The target was a bacterial class IV adenylate cyclase.

Target sequence: MSQNIEIKAYYPDLNAGQQKAKSLQSRLLGKDHQVDTYFNVPEGRLKLRESSLSGSMLIPYLRGDQTAAKDSNYILLPVSDVKTTKKLLEKMLGTRLVVEKERTIFLWQNVRIHLDRVKQLGNFLEFEAVVDEQHPAQVCREQVAFLLKHFEISETNLIAESYADLLEKQSGQTQ

Starting nanobody, numbered sequentially along the chain: EVQLVESGGGVVQPGGSLRLSCVASRIIFRLVVLAWYRQTPGNQRDWLATIFNDGDTKYADSVKGRFTVSRDNAKNTVYLQMNSLRPEDTALYYCRDLITLYWGQGTLVTVSS

The two are predicted to dock like this:
């Protein structure tokens, strides 16, 4: 299993975020349109990700006792016939919710920097520092601490929840 | 996961001072980026101050000039020195690691005559 150190925050000004990423001389990896369809399952989570950059993946993962969302045990299962798979899973399980976003991806060293425009939720920034032999967890924490300062992230904007969690909160509030 | 324990809360009169402590364990302390928050009943937790692993600090306008955050790496502790306390500073005070977003349990500060 890979280990990541992750931070997510509301980040209203994505243009400023792009300029901050560029000033680090980070490499633009691309823009990705992602549609994550979550299905009703008795345990864990099951989502189908449709990605304009990387294709379609079924992503089942089992629930730990985690409030720290960065520790995920998941498997990526490529899906060649996404339209049929999505239709069948919707009929069999039902759709719990859909998260749709435009993601701009930068790479700084081993850290992925995501600038997200999330439908119905707004603009976000995310760091994913991948732990590896050259970047042990201590280095990744130092990298993320530096990025918090560099991107001028307000502490009030830091988020522990996933986009799916935020959308569910929004639906619960409107009832 | 990181473990955070706050202490030093208590009852103090207006104009008084109090120093809160947050002891961090299960982590290399010099890597900790830590913030202080407070909460009154029925309200969200309000951010007060941050101390970064390199020692840089930030403060909310509501406490700037009255509160000082500091760290003692030998004791694995971050402090919040609160001066010129007012009744509206009465709250449950929490420390939080900004990388994992884990909270401590809180320590109560009551400012009353």
């Amino acid at each position: 299993m890979s280990q990541n150190i992750e931070i997510k925050a509301y980040y209203p000004d994505l243009n400023a975020g792009q300029q901050k990423a560029k000033s680090l001389q980070s490499r633009l990896l691309g823009k990705d349109h992602q549609v994550d369809t979550y299905f009703n399952v008795p345990e864990g989570r099951l989502k189908l990700r449709e990605s304009s950059l990387s294709g379609s993946m079924l992503i089942p993962y089992l629930r730990g006792d985690q409030t720290a969302a960065k520790d995920s045990n998941y498997i990526l299962l490529p899906v060649s016939d996404v339209k049929t798979t999505k239709k069948l899973l919707e009929k069999m399980l039902g759709t719990r919710l859909v998260v749709e976003k435009e993601r701009t991806i930068f790479l700084w060293q081993n850290v992925r920097i995501h600038l997200d425009r999330v439908k119905q939720l707004g603009n976000f920034l995310e760091f994913e520092a991948v732990v590896d032999e050259q970047h042990p967890a201590q280095v990744c924490r130092e990298q993320v601490a530096f990025l918090l300062k560099h991107f001028e992230i307000s502490e009030t904007n830091l988020i522990a929840e996933s986009y799916a969690d935020l959308l569910e909160k929004q639906s619960g509030q409107t009832q | 996961e990181v473990q955070l324990v706050e202490s030093g809360g208590g009852v103090v009169q207006p104009g008084g001072s109090l120093r809160l402590s947050c002891v961090a364990s299960r982590i290399i302390f010099r890597l900790v980026v830590l913030a202080w928050y407070r909460q009154t009943p029925g309200n969200q937790r309000d951010w007060l101050a941050t101390i970064f692993n390199d020692g840089d600090t930030k403060y909310a306008d509501s406490v700037k000039g009255r509160f000082t955050v500091s760290r003692d790496n030998a004791k694995n502790t971050v402090y919040l020195q609160m001066n010129s306390l007012r009744p509206e500073d009465t709250a449950l005070y929490y420390c939080r690691d900004l990388i994992t977003l884990y909270w401590g349990q809180g320590t109560l500060v009551t400012v009353s005559s």

All structures and outcomes here were computed by comparing predicted interfaces, and none was measured.

## Variant 1: Thr100Val

Thr100, in the binder's CDR3, only grazed the target's Lys70 and Arg141. Replacing it with valine was predicted to be damaging, and the starting design remained the baseline. The variant could not be placed reliably on the target. Valine has nearly the shape of threonine, with a methyl in place of the hydroxyl, and such marginal contacts did not explain the loss.

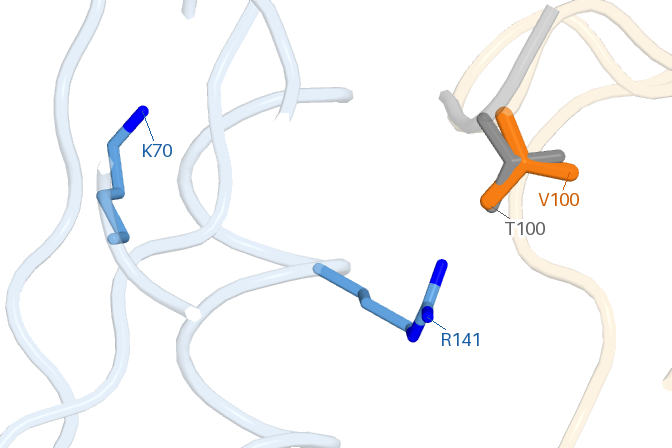
Thr100Val beside the target's Lys70 and Arg141, with the old side chain in gray, the new one in orange and target residues in blue. The close-ups each come from a single predicted structure, whose polar contacts are dashed; some don't hold up in repeat predictions, and the text doesn't count them.

## Variant 2: Leu31Ser/Leu98Arg/Ile99Asp

The binder's Leu31, in CDR1, lay against the target's Gln138, Arg141 and Glu142, and made a backbone hydrogen bond to Arg141. In CDR3, Leu98 touched the target's Glu155 and Leu158, while Ile99 touched Arg141 and Val144. With all three replaced, predicted affinity fell sharply, and the variant was dropped.

No dependable binding pose emerged. Although the new charges might seem to complement Glu155 and Arg141, they also faced hydrophobic neighbours, and burying a charge means stripping away its water. Losing so much nonpolar surface probably mattered, though no single replacement could be blamed.

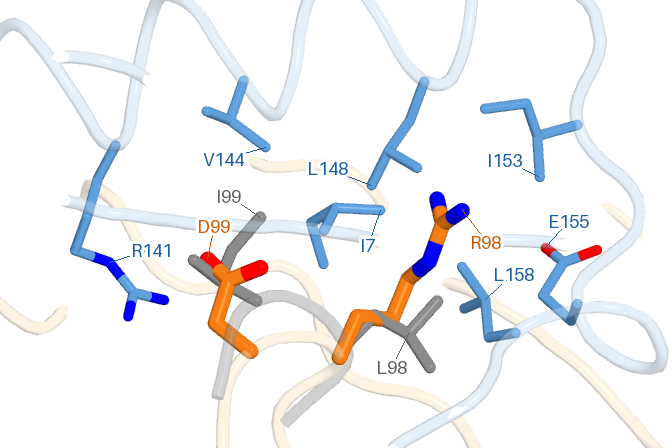
Leu98Arg and Ile99Asp laid onto the baseline pose, near the target's Arg141, Val144, Glu155 and Leu158.

## Variant 3: Phe52Trp

Phe52, in the binder's CDR2, rested on the target's Lys149. Tryptophan here was predicted to be tolerated, with no clear gain, so the baseline kept phenylalanine. The larger ring still met Lys149 and also reached Ala145 and Leu148 on the same helix. There was evidently room for it, but the extra contact brought no computed benefit in this setting.

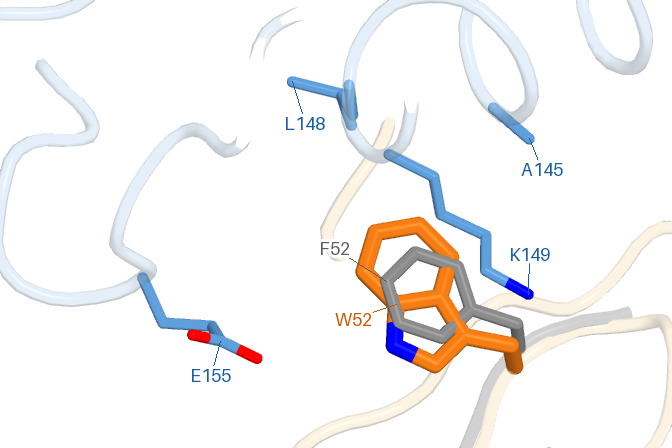
Phe52Trp with the target's Ala145, Leu148, Lys149 and Glu155.

## Variant 4: Leu98Ile

The binder's Leu98 sat against the target's Glu155 and Leu158. Changing it to isoleucine left the modelled interaction about as strong as before, and the baseline stood. Ile98 kept the Leu158 contact and exchanged Glu155 for Leu148. The two side chains are equal in size and branch at different points, so this was probably an even trade.

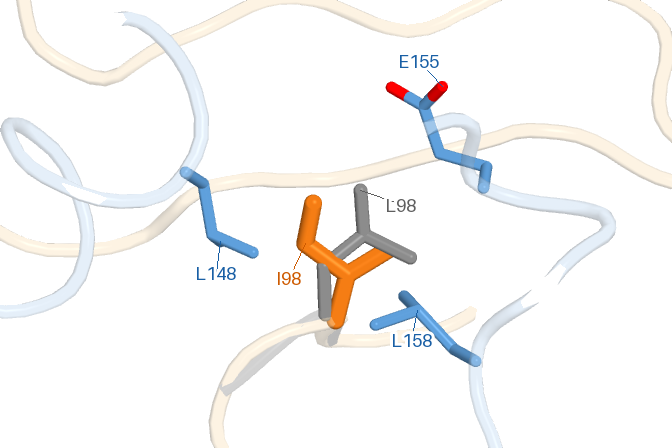
Leu98Ile with the target's Leu148, Glu155 and Leu158.

## Variant 5: Leu98Val

The same leucine, lying on the target's Glu155 and Leu158, was next shortened to valine. The replacement was computed to be neutral and was not adopted. Val98 only brushed the target's Ile7, Leu148, Glu155 and Leu158. This position seemed to accept several aliphatic shapes without needing a tight fit.

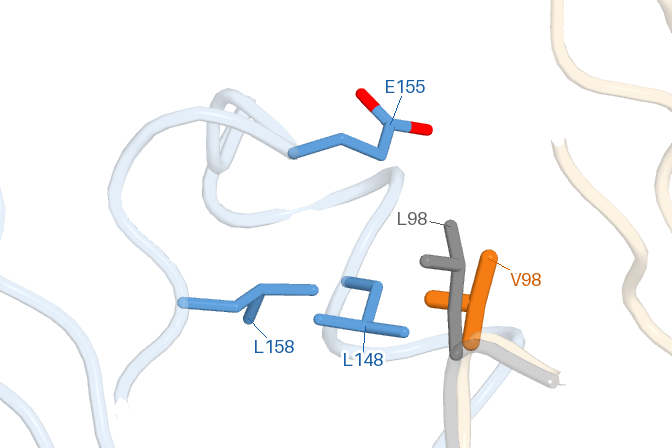
Leu98Val with the target's Leu148, Glu155 and Leu158.

## Variant 6: Phe52Trp/Asp56Ser/Ile99Leu

In the binder's CDR2, Phe52 leaned on the target's Lys149 and Asp56 formed a salt bridge with it. Ile99, in CDR3, contacted the target's Arg141 and Val144. The triple variant was a poorer predicted binder and was set aside.

Its position on the target was uncertain. Because Phe52Trp alone had been tolerated, suspicion fell on the other two replacements. Serine cannot keep a salt bridge, and leucine may have fitted the helix less well than isoleucine, but these effects were not separated.

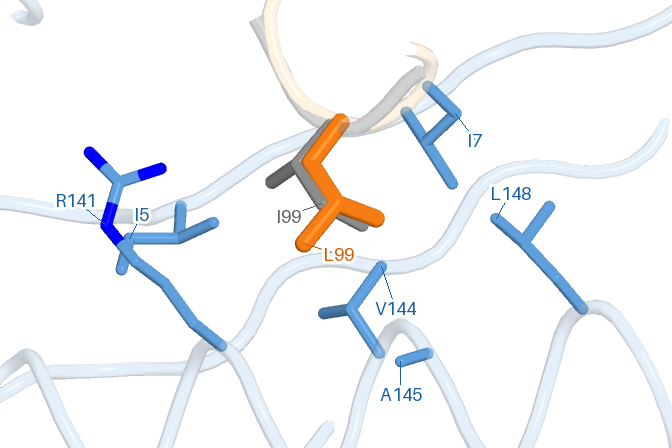
Ile99Leu among target residues including Arg141, Val144, Ala145 and Leu148.

## Variant 7: Asp54Trp

Asp54, in the binder's CDR2, formed a salt bridge with the target's Lys149. With tryptophan in its place, predicted affinity rose, and this variant became the baseline.

Trp54 lay across the target's Ala145, Phe146 and Lys149. An exposed salt bridge is often worth little because water competes for both charges, and the binder still had Asp56 to pair with the lysine. Covering a nonpolar patch of helix, including the lysine's hydrocarbon stem, probably outweighed the lost charge pair.

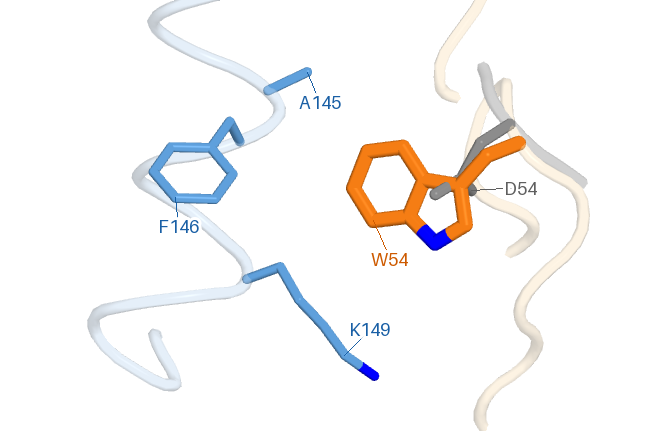
Asp54Trp with the target's Ala145, Phe146 and Lys149.

## Variant 8: Asp97Glu

The binder's Asp97, in CDR3, made a salt bridge with the target's Arg141. Lengthening it to glutamate was predicted to be severely damaging, so aspartate stayed. The variant had no trustworthy pose to inspect. Since the charge was unchanged, geometry was the likely problem: an extra methylene could push the carboxylate out of position or crowd its neighbours.

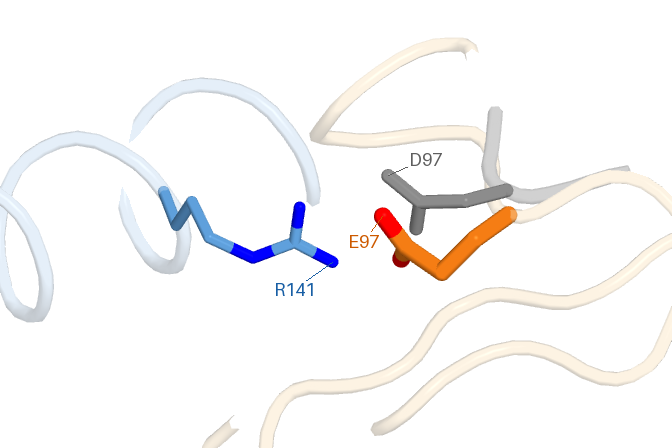
Asp97Glu laid onto the baseline pose, beside the target's Arg141.

## Variant 9: Phe52Glu

The binder's Phe52, whose ring covered part of the target's Lys149, was changed to glutamate. The modelled interaction became much weaker, and the replacement was discarded.

The prediction did not settle on a convincing complex. Glutamate could in principle pair with the lysine, but it removed an aromatic surface and added negative charge near the binder's own Asp56. The site appeared to need a ring more than another acid.

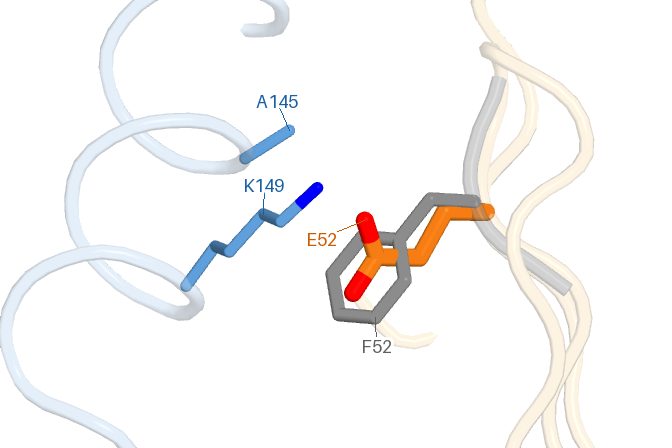
Phe52Glu with the target's Ala145 and Lys149.

## Variant 10: Phe52Trp

Phe52, still resting on the target's Lys149, was again replaced by tryptophan, now with Trp54 nearby in the binder. This was computed to be favorable, and the baseline carried both tryptophans from here on.

Trp52 lay against the target's Ala145 and Lys149 and made a hydrogen bond to the backbone of Ala145. The binder's Val33 also gained contact with Ala145. An indole NH can donate a hydrogen bond, which a phenyl ring cannot. That bond had been absent in variant 3, so Trp54 may have helped to orient the ring, making a previously neutral replacement useful.

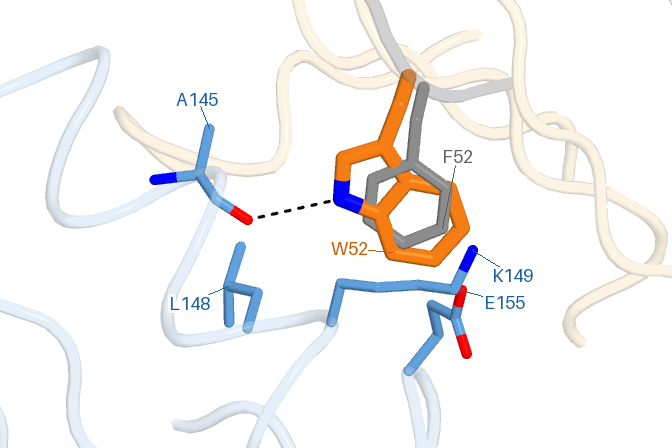
Phe52Trp with the target's Ala145, Leu148, Lys149 and Glu155.

## Variant 11: Asp97Trp

The binder's Asp97, the salt-bridge partner of the target's Arg141, was exchanged for tryptophan. Predicted affinity fell steeply, and the baseline was unchanged. No reliable pose was found. Tryptophan can stack on arginine, but here it removed the charge and added much bulk. Together with the glutamate result, this suggested that the site needed a short acidic side chain, unlike position 54.

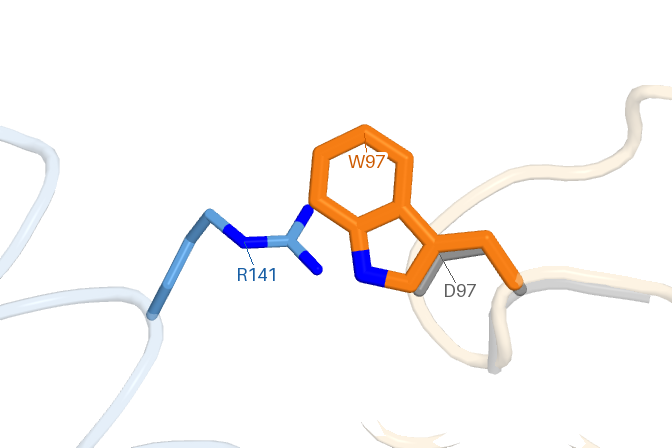
Asp97Trp laid onto the baseline pose, beside the target's Arg141.

## Variant 12: Ile28Pro/Leu98Ile/Thr100Val

The binder's Ile28, in CDR1, touched the target's Gln138. In CDR3, Leu98 met the target's Glu155 and Leu158, and Thr100 skimmed Arg141. The combination was a better predicted binder, and all three replacements entered the baseline.

Pro28 made only faint contact with Gln138, Ile98 lay on Leu148 and Leu158, and Val100 remained at the fringe of Arg141. The binder's Val33 lost its contact with Ala145. Proline may have stiffened CDR1, and isoleucine had more purely hydrophobic partners, but the contacts did not clearly account for the gain. On the starting design, Leu98Ile had been neutral and Thr100Val unfavorable, so this variant alone could not assign credit.

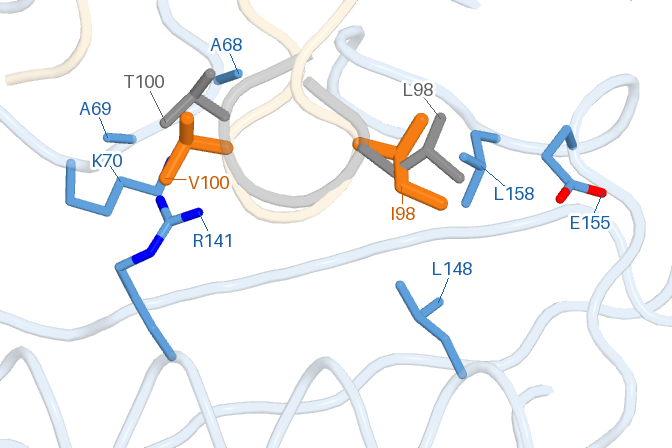
Leu98Ile and Thr100Val with target residues including Arg141, Leu148, Glu155 and Leu158.

## Variant 13: Asn53Pro

Asn53, between the binder's two CDR2 tryptophans, made only glancing contact with the target's Ala145. Proline was predicted to be tolerated but offered no advantage, and it was not carried forward.

Pro53 had no persistent contact with the target. Elsewhere, the binder's Val33 regained Ala145 and Trp52 reached Leu148, while Ile27 lost Arg141 and Trp54 lost its packing on Lys149. These gains and losses may have roughly cancelled.

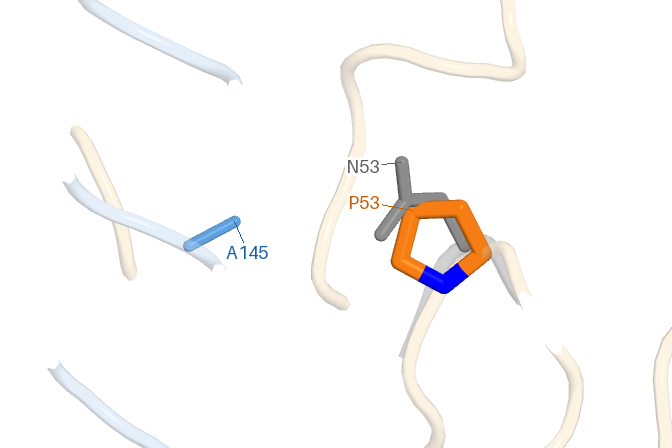
Asn53Pro beside the target's Ala145.

## Variant 14: Arg30Tyr/Ile98Gly/Leu101Gln

In this baseline, the binder's Arg30, in CDR1, hydrogen-bonded to the target's Gln138. In CDR3, Ile98 contacted the target's Leu148 and Leu158, and Leu101 nestled against Ile7, Leu158 and Ala160. Replacing all three was computed to be highly unfavorable, and the baseline was retained.

The binding arrangement could not be modelled with confidence. Glycine removed a side chain and probably loosened the loop, while glutamine put a polar amide against a hydrophobic patch. Tyrosine may also have disturbed the bond to Gln138, and the share of each was unknown.

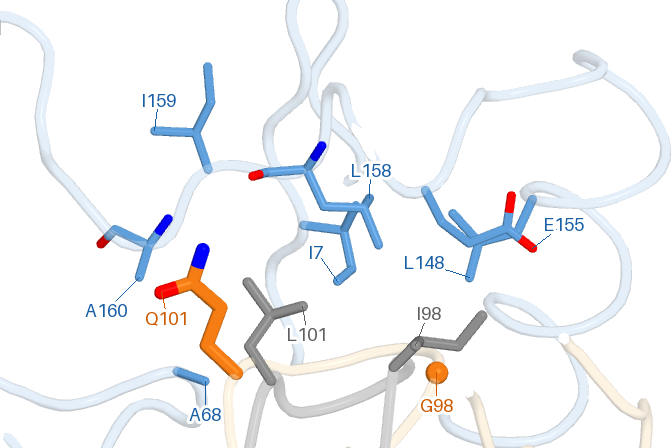
Ile98Gly and Leu101Gln laid onto the baseline pose, near the target's Ile7, Leu148, Leu158 and Ala160.

## Variant 15: Val100Thr

The binder's Val100, in light contact with the target's Arg141, was returned to threonine. The modelled interaction got weaker, so valine stayed.

Thr100 grazed Arg141 just as valine had, and the binder's Leu101 gained contact with the target's Ile159, so the contacts did not explain the decline. This reversal showed that valine helped in the present design, although it had hurt in the starting one. Its effect seemed to depend on the surrounding residues.

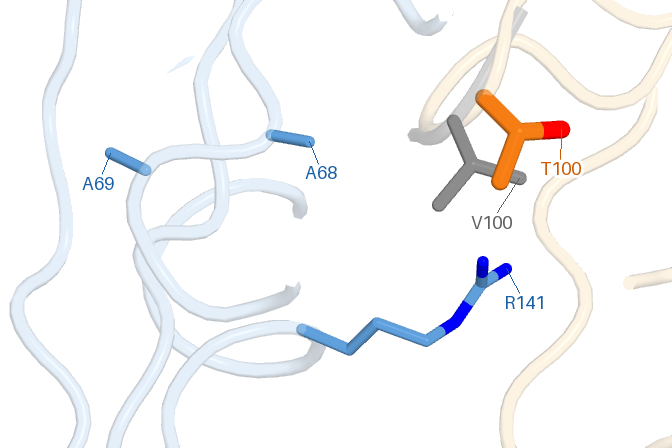
Val100Thr with the target's Ala68, Ala69 and Arg141.

## The design and its target

The best design was variant 12, carrying Ile28Pro/Phe52Trp/Asp54Trp/Leu98Ile/Thr100Val. It was a far better predicted binder than the starting nanobody, although its modelled interface was only moderately confident.

Final sequence: EVQLVESGGGVVQPGGSLRLSCVASRIPFRLVVLAWYRQTPGNQRDWLATIWNWGDTKYADSVKGRFTVSRDNAKNTVYLQMNSLRPEDTALYYCRDIIVLYWGQGTLVTVSS

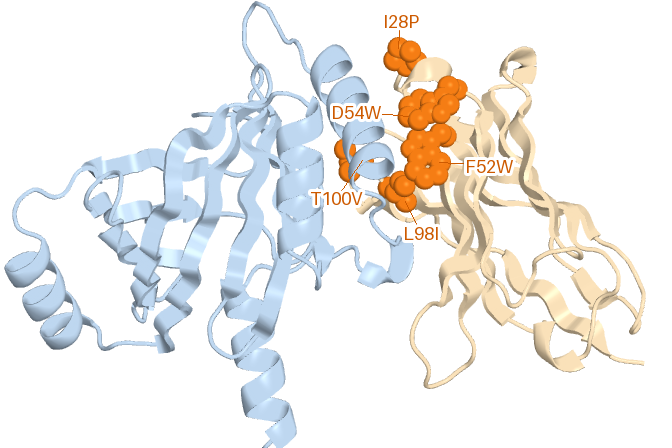
The whole final complex, with the target in pale blue, the binder in pale orange and side chains that differ from the start as orange spheres.

The predictions favored covering the target's helix around Ala145, Phe146 and Lys149 with large aromatic side chains. Tryptophan at binder position 54 did better than aspartate, and with it in place, tryptophan at 52 did better than phenylalanine. Beside them, Asp56 kept a salt bridge to Lys149. At the target's Arg141, the predictions favored aspartate at binder position 97, with Ile27, Leu31 and Ile99 packed around the arginine.

The hydrophobic patch of target residues Ile7, Leu148, Leu158 and Ala160 was matched by aliphatic side chains at binder positions 98 and 101, and position 98 accepted leucine, isoleucine or valine. The target's Glu155 was held by the binder's Tyr37, Trp47, Thr50 and Lys58, though none of these was varied. Valine was preferred at position 100 only in the later background, and Pro28 was never tested alone.

The changes to avoid, according to these predictions, were a longer or bulkier residue at binder position 97, an acid at 52, and combinations that replaced the nonpolar side chains at 31, 98, 99 and 101 with polar residues, charges or glycine.